Client: The target is hydrogenase maturation factor HypA from a Planctomycetales bacterium.

Target sequence: MHEYSLARALLNQVEQVFRREEAVGVRRVDVTIGQFSGVDPDLLRMAFEDLNQQSPFAAVELLIEKVDLEVRCDRCSTEFQVEQFRFVCPNCECGSVKVLRGEDMILERVVLEAI

Starting minibinder: NERPLTPEERATIAESLEVLEELVEDPEFLREAREVAKKVEEALRRSGDIRRIREVMREIERVGAKAEEPRVGRAFYELGKLLNDALKEALARQ

Predicted complex (target, then binder):
Amino acid sequence: MHEYSLARALLNQVEQVFRREEAVGVRRVDVTIGQFSGVDPDLLRMAFEDLNQQSPFAAVELLIEKVDLEVRCDRCSTEFQVEQFRFVCPNCECGSVKVLRGEDMILERVVLEAI
Amino acid sequence: NERPLTPEERATIAESLEVLEELVEDPEFLREAREVAKKVEEALRRSGDIRRIREVMREIERVGAKAEEPRVGRAFYELGKLLNDALKEALARQ
């Protein structure tokens, strides 16, 4: 399942941080999911929780934030959020944009437990 | 008049169609999705036709709004991104 592969990759990244920092635990993992990322947040959570039962660290809170696609117009540099595949600049109607953020799923931070 | 699709464009269209064929259950929606993908390919082959590119981008907006599965929505997004890249190149040549 697509989300299981993503959850596996996410846990691998979290484990790398956990071991590199020589932490005692992982309290929270913060993830953003872009509106066009193709990731189902509920399925990702389910896969993460299932796979985390086999991980070397204790129960971890997974925080998921859904984010809009943010772009910048190539002509006038106006930044805007894309809704329903509409790339038309609200200022100049150009239609040609550069993606700034919100395209994919991103591991934003790993909150470690301290003694 | 026409240019070949880049390897990236060809791969993106093929991958998007594979997702649409796998996940779109409604036959009418699948038919519309296939038509959009064909129009994307044709518009990319004639990538100097800015008006046509914009028309197909509007078709993606209309048809893509029916997507309920996240992976189906991503497939339409990838098709739209190809047209956005082509539009950027066409505008730069004016």

Consultant: Every structure and every effect on binding here comes from computation, not from measurement.

Client: What does the binder mutation R71N do?

Consultant: Predicted affinity falls. Arg71, in the binder's helix 4, lies against target His2, whereas the shorter Asn only grazes target Gly38. Lost reach or lost charge may be responsible.

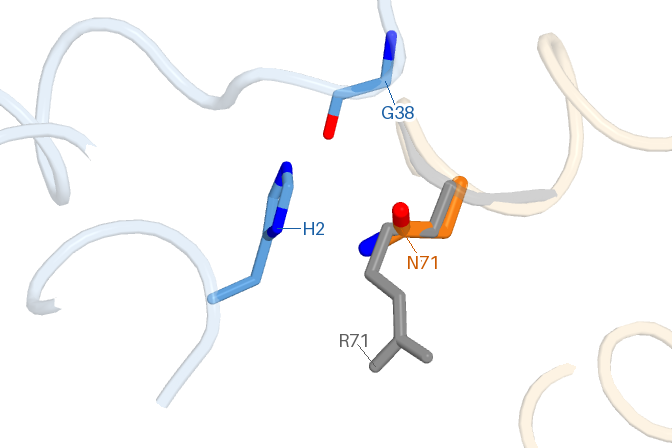
R71N beside target His2 and Gly38, with the old side chain gray, the new one orange and target residues blue. Here and below, any dashes link polar atoms that lie close in one sampled model; a bond that most other predictions lack is treated as absent in the text.

Client: And I60V, in helix 3?

Consultant: Computed binding holds level. Ile60 touches target Phe85 and the smaller Val has no lasting contact, so that touch seems dispensable. The starting design remains the parent, the best so far on which each candidate is built.

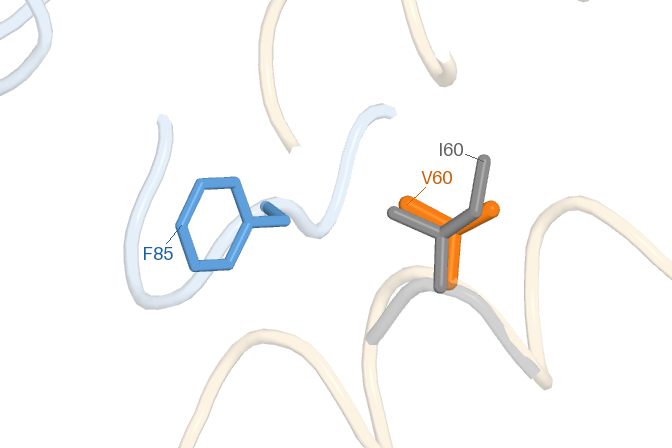
I60V with target Phe85.

Client: What about F76P?

Consultant: That candidate is inferior by the score. Both residues contact target Phe85, but proline lacks the aromatic surface and a backbone NH, so it may fit less well or disturb helix 4.

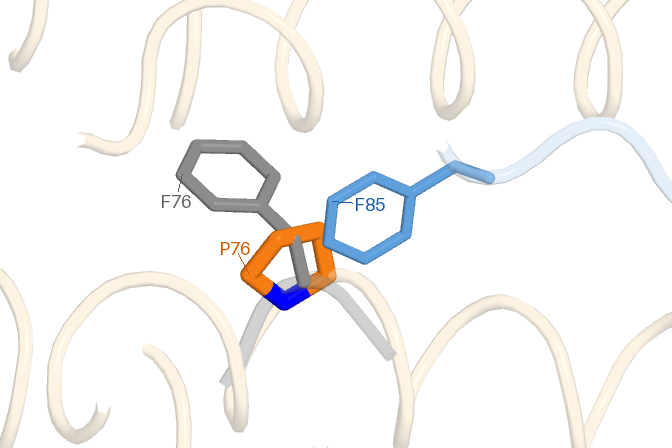
F76P next to target Phe85.

Client: How does R74Y fare?

Consultant: Predicted affinity falls steeply. From helix 4, Arg74 hydrogen-bonds to the backbone of target Phe36 and Glu103 and forms a salt bridge with target Asp104. Tyr merely rests on target Ser37 and Gly38, and binder Arg71 leaves target His2. A neutral ring probably suits this acidic neighborhood poorly.

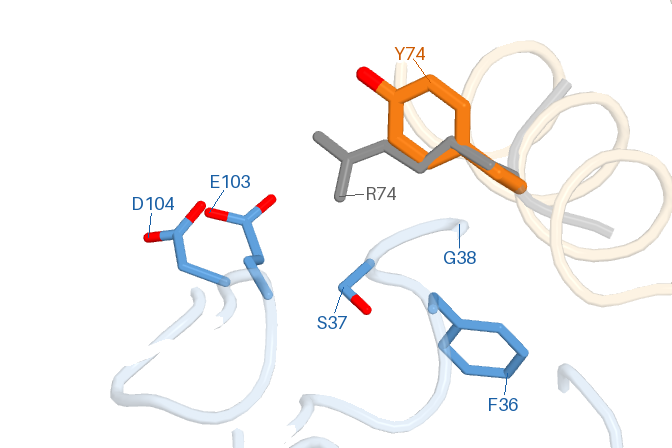
R74Y among target Phe36, Ser37, Gly38, Glu103 and Asp104.

Client: What happens with A65K?

Consultant: Computed binding goes up, and this becomes the parent. Ala65, in helix 3, only brushes target Phe85, while Lys reaches target Gln84. Its extra length plausibly extends the interface.

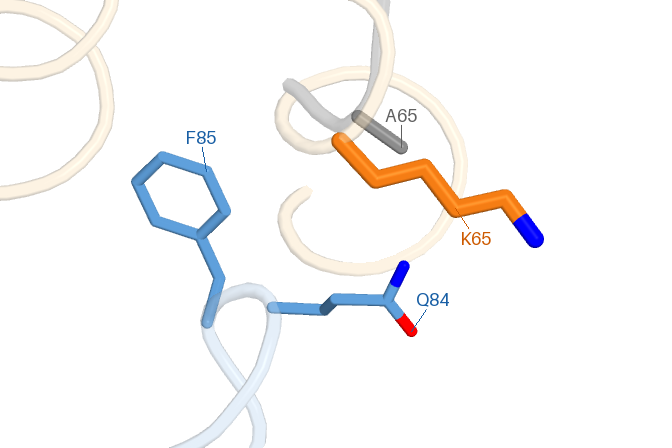
A65K near target Gln84 and Phe85.

Client: And G80W?

Consultant: Predicted affinity rises, so Trp80 is carried forward. Gly80 in helix 4 has no stable contact, but the indole lies against target Phe87 and Val97. Covering those hydrophobic groups apparently outweighs losses nearby: binder Ile60 slips from target Phe85, and binder Glu61 trades its salt bridge with target Arg86 for contact with target Phe87.

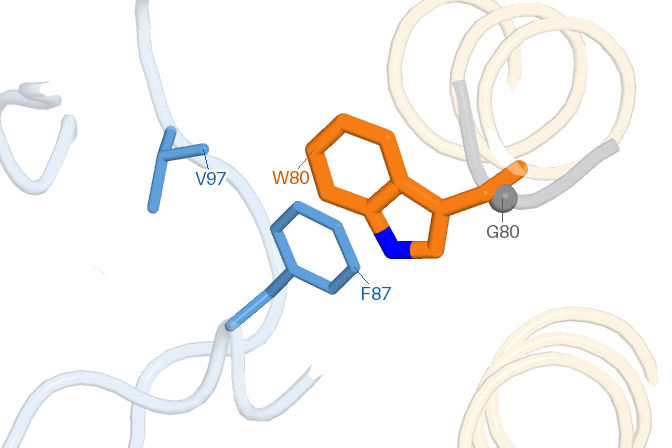
G80W with target Phe87 and Val97.

Client: What does R74K do?

Consultant: The score is about unchanged, and the parent stays. Lys sits against target Phe36 and Gly38 without arginine's hydrogen bonds or salt bridge. Losing those bonds therefore cannot alone explain the tyrosine result; a flexible, positive side chain may matter more.

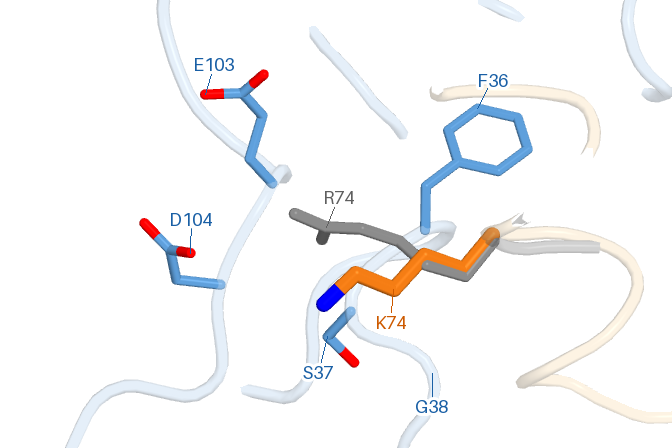
R74K among target Phe36, Ser37, Gly38, Glu103 and Asp104.

Client: And the same swap as R71K?

Consultant: Predicted affinity is steady, so it is not adopted. In this parent Arg71 only skims target Gly38, and Lys contacts target His2. Unlike Asn, it preserves length and charge, which may be why it is tolerated.

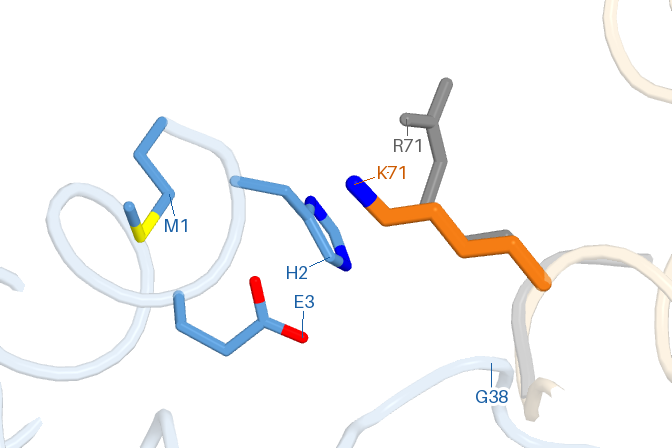
R71K beside target Met1, His2, Glu3 and Gly38.

Client: What about I60V, Y77H and L87V together?

Consultant: Computed binding goes down sharply. In helix 4, Tyr77 nestles among target Phe36, Leu69 and Phe87 and hydrogen-bonds to target Glu103. His keeps that bond but loses target Phe87. Leu87 covers target Gly95 and Ser96, while Val hardly reaches the latter. Val60 has no firm contact, and binder Arg74 loses its salt bridge. Smaller side chains seem to thin the interface, though no single mutation can be blamed.

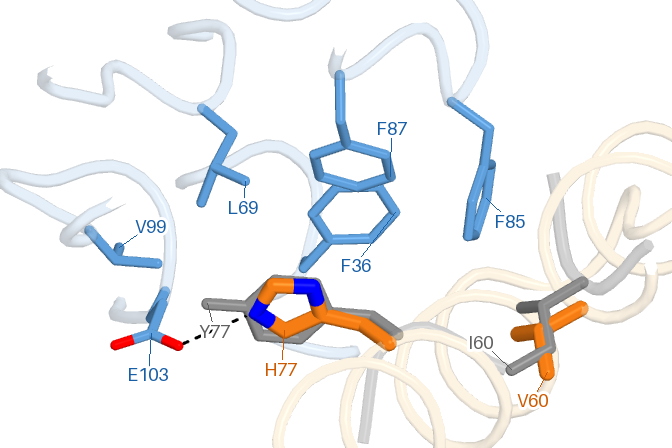
Y77H and I60V with target Phe36, Leu69, Phe85, Phe87 and Glu103.

Client: How does R54T compare?

Consultant: It roughly ties with the parent, which stays. Arg54 in helix 3 only grazes target Gly95 here, so little seems lost when Thr makes no contact. Binder Arg58 meanwhile meets target Val88.

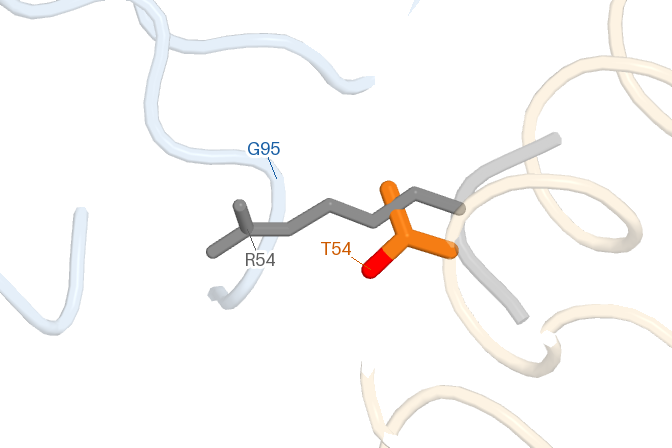
R54T near target Gly95.

Client: What comes of combining E61Q, G73K and R74K?

Consultant: This candidate is superior by the score and becomes the parent. Glu61 in helix 3 contacts target Phe85 and Phe87, while Gln contacts target Phe85 and Arg86. In helix 4, Lys73 leans on target Phe85, which Gly scarcely reaches. Lys74 again gives up arginine's polar bonds and rests on target Phe36 and Gly38. Since R74K alone is neutral, the gain probably involves one or both of the other mutations.

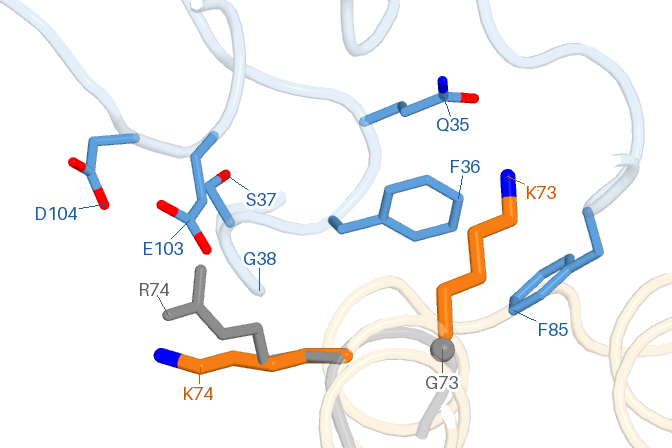
R74K and G73K with target Phe36, Gly38, Phe85, Glu103 and Asp104.

Client: And R54H?

Consultant: Computed binding hardly moves, and Arg54 stays. It now hydrogen-bonds to the backbone of target Cys94, whereas His just brushes target Gly95. That bond appears to add little.

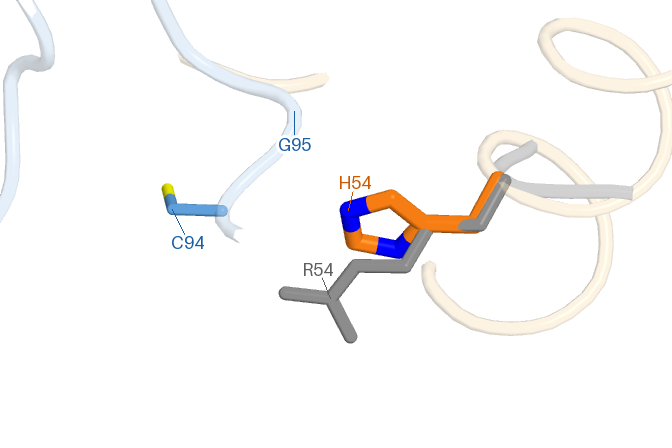
R54H beside target Cys94 and Gly95.

Client: What about R54K, K74E and F76R?

Consultant: Predicted affinity falls a long way. Lys54 loses target Cys94, though so does the tolerated histidine. Glu74 still touches target Phe36 and Gly38, adding Ser37, and Arg76 still touches target Phe85. Chemistry may explain more than contacts: position 74 turns negative near the target's acidic residues, and a charge replaces a ring against a hydrophobic partner. Neither effect is isolated.

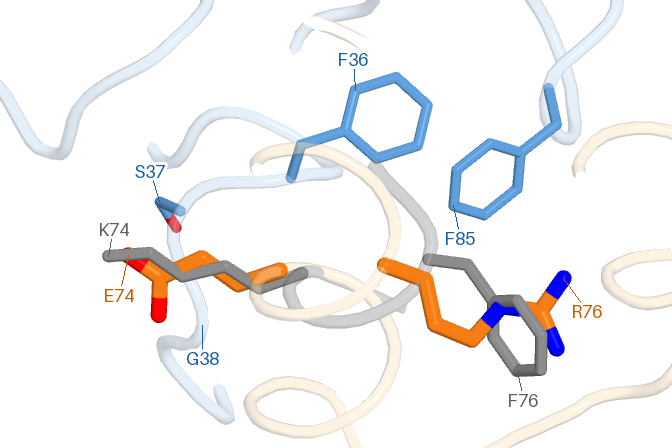
K74E and F76R with target Phe36, Ser37, Gly38 and Phe85.

Client: How does Y77L do?

Consultant: It is far inferior by the score. Leu keeps tyrosine's hydrophobic partners, target Phe36, Leu69 and Phe87, but loses both contact and hydrogen bond with target Glu103, which now has binder Glu78's like charge nearby. Hydrophobic contact alone seems insufficient.

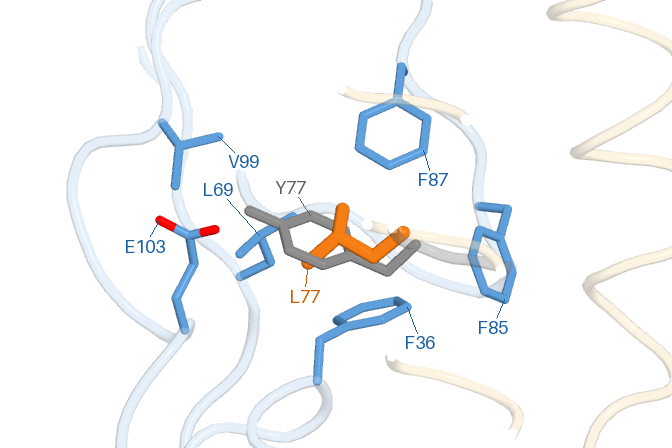
Y77L among target Phe36, Leu69, Phe87 and Glu103.

Client: And N84Y, further along helix 4?

Consultant: Computed binding goes down. Like Asn, Tyr hydrogen-bonds to the backbone of target Val97, and it adds a bond to target Asp74 and more packing. Those contacts don't explain the drop. The bulky ring may shift the binder, since among other changes Arg54 loses its bond to target Cys94 and Lys73 leaves target Phe85.

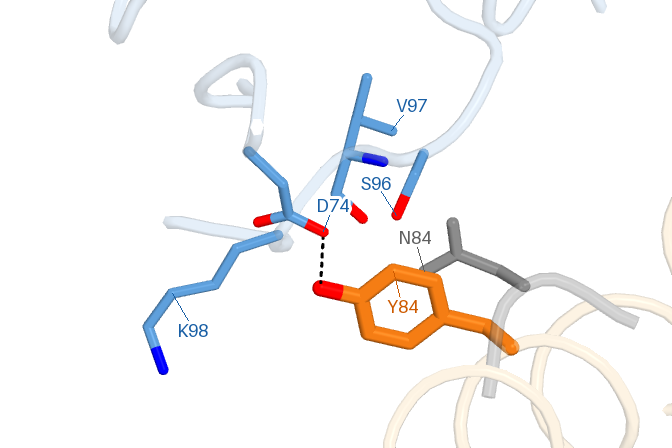
N84Y with target Asp74, Ser96, Val97 and Lys98.

Client: What do K65M, K73V and K81N do together?

Consultant: Predicted affinity falls. Met65, like Lys65 in this parent, only skims the target, and Val73 keeps target Phe85 while adding target Phe36. Asn81 in helix 4 loses lysine's salt bridge to target Glu103, a plausible but unproven cause.

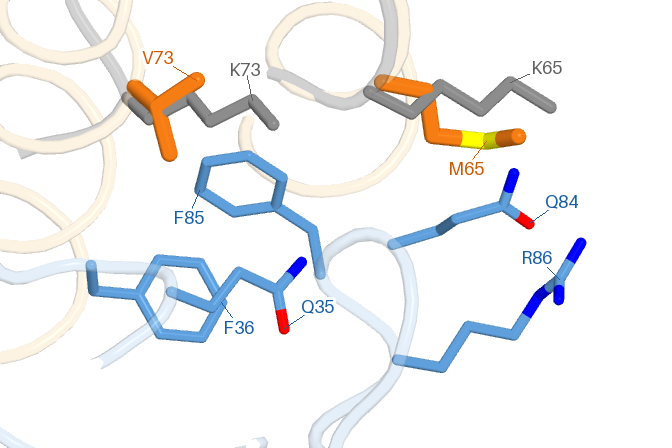
K73V and K65M near target Phe36, Gln84, Phe85 and Arg86.

Client: What about Y77M?

Consultant: The candidate is inferior by the score. Like Leu, Met retains the hydrophobic contacts and loses target Glu103. Its drop is milder, perhaps because a flexible chain adapts better; the contacts don't distinguish them.

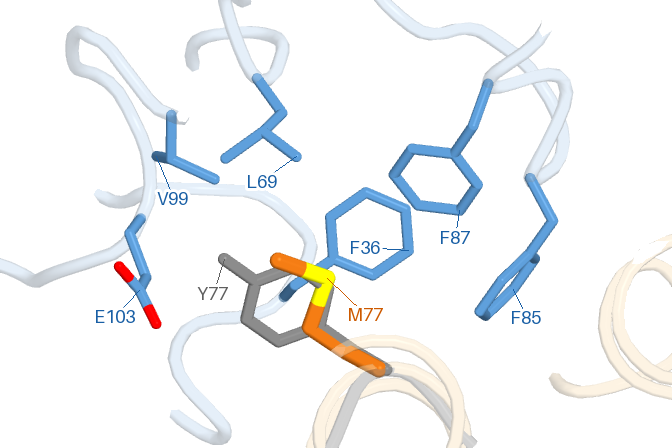
Y77M among target Phe36, Leu69, Phe87 and Glu103.

Client: And Y77W with N84S and K88I?

Consultant: Computed binding is about the same, so the parent stands. Trp77 keeps the hydrogen bond to target Glu103 and extends the hydrophobic contacts to target Val97 and Val99. Ser84 preserves the bond to the backbone of target Val97, while Ile88 gives up lysine's bond there and touches target Asp74. A large aromatic donor appears acceptable at 77, although the mutations could offset one another.

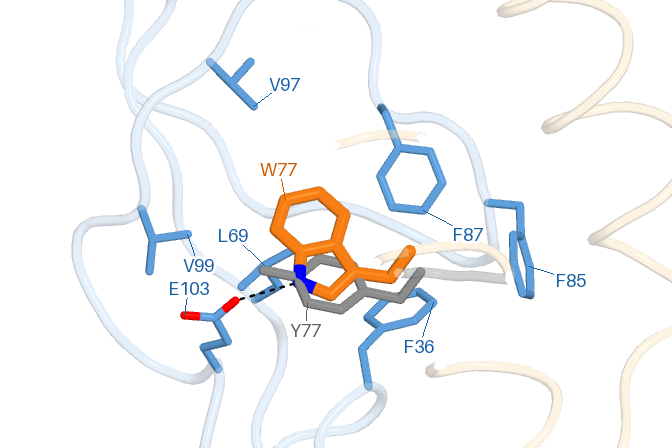
Y77W with target Phe36, Leu69, Phe87, Val97, Val99 and Glu103.

Client: What does K73V do alone?

Consultant: Predicted affinity is essentially unchanged, and Lys73 stays. Val also rests on target Phe85 and adds target Phe36, so charge seems unnecessary here. That points to K81N, K65M or the combination for the earlier fall.

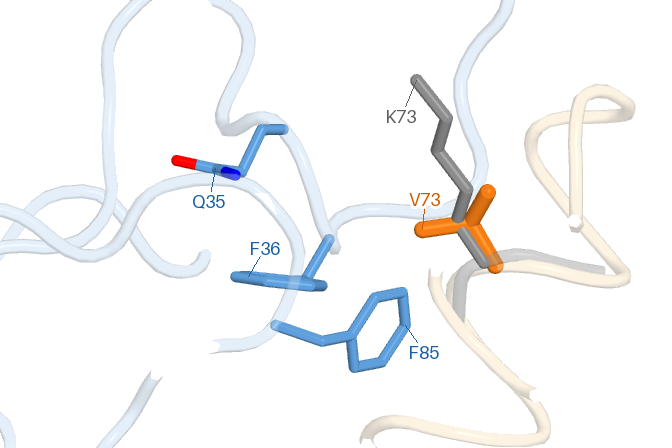
K73V beside target Gln35, Phe36 and Phe85.

Client: Which design is best overall?

Consultant: The one carrying E61Q, A65K, G73K, R74K and G80W. It is far superior to the start by the score, and its interface is predicted with confidence.

Final sequence: NERPLTPEERATIAESLEVLEELVEDPEFLREAREVAKKVEEALRRSGDIRRIREVMREIQRVGKKAEEPRVKKAFYELWKLLNDALKEALARQ

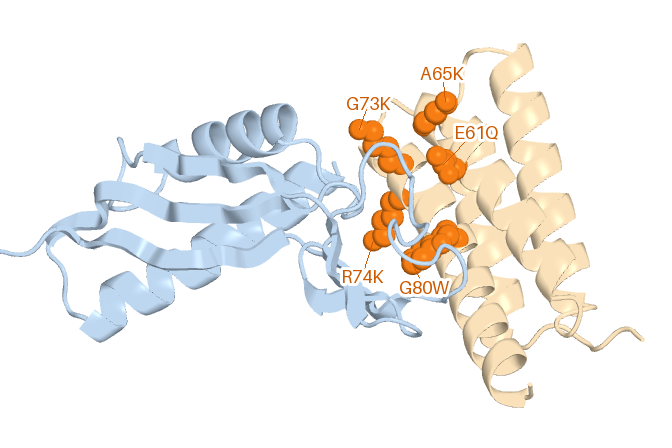
The whole final complex, with the target pale blue, the binder pale orange and side chains that differ from the start as orange spheres.

Client: So what does this target want from a binder?

Consultant: The predictions favor a helix 4 that covers the target's hydrophobic residues while pairing with its Glu103. Binder position 77 does both, best as a large aromatic hydrogen-bond donor: Tyr, or possibly Trp. Trp80 covers target Phe87, Val97 and Val99, while Phe76 and a side chain at 73 meet target Phe85. On the binder, they also favor Arg or Lys at 71 and 74, Lys over Ala at 65, a small polar residue at 84 and, tentatively, Lys81. Positions 54 and 60 look forgiving.

They disfavor Leu or Met at 77, Tyr at 74 or 84, Pro at 76 and Asn at 71. On the evidence of combined mutations only, they also argue against pairing an acid at 74 with a charge at 76, and against shrinking several interface side chains at once.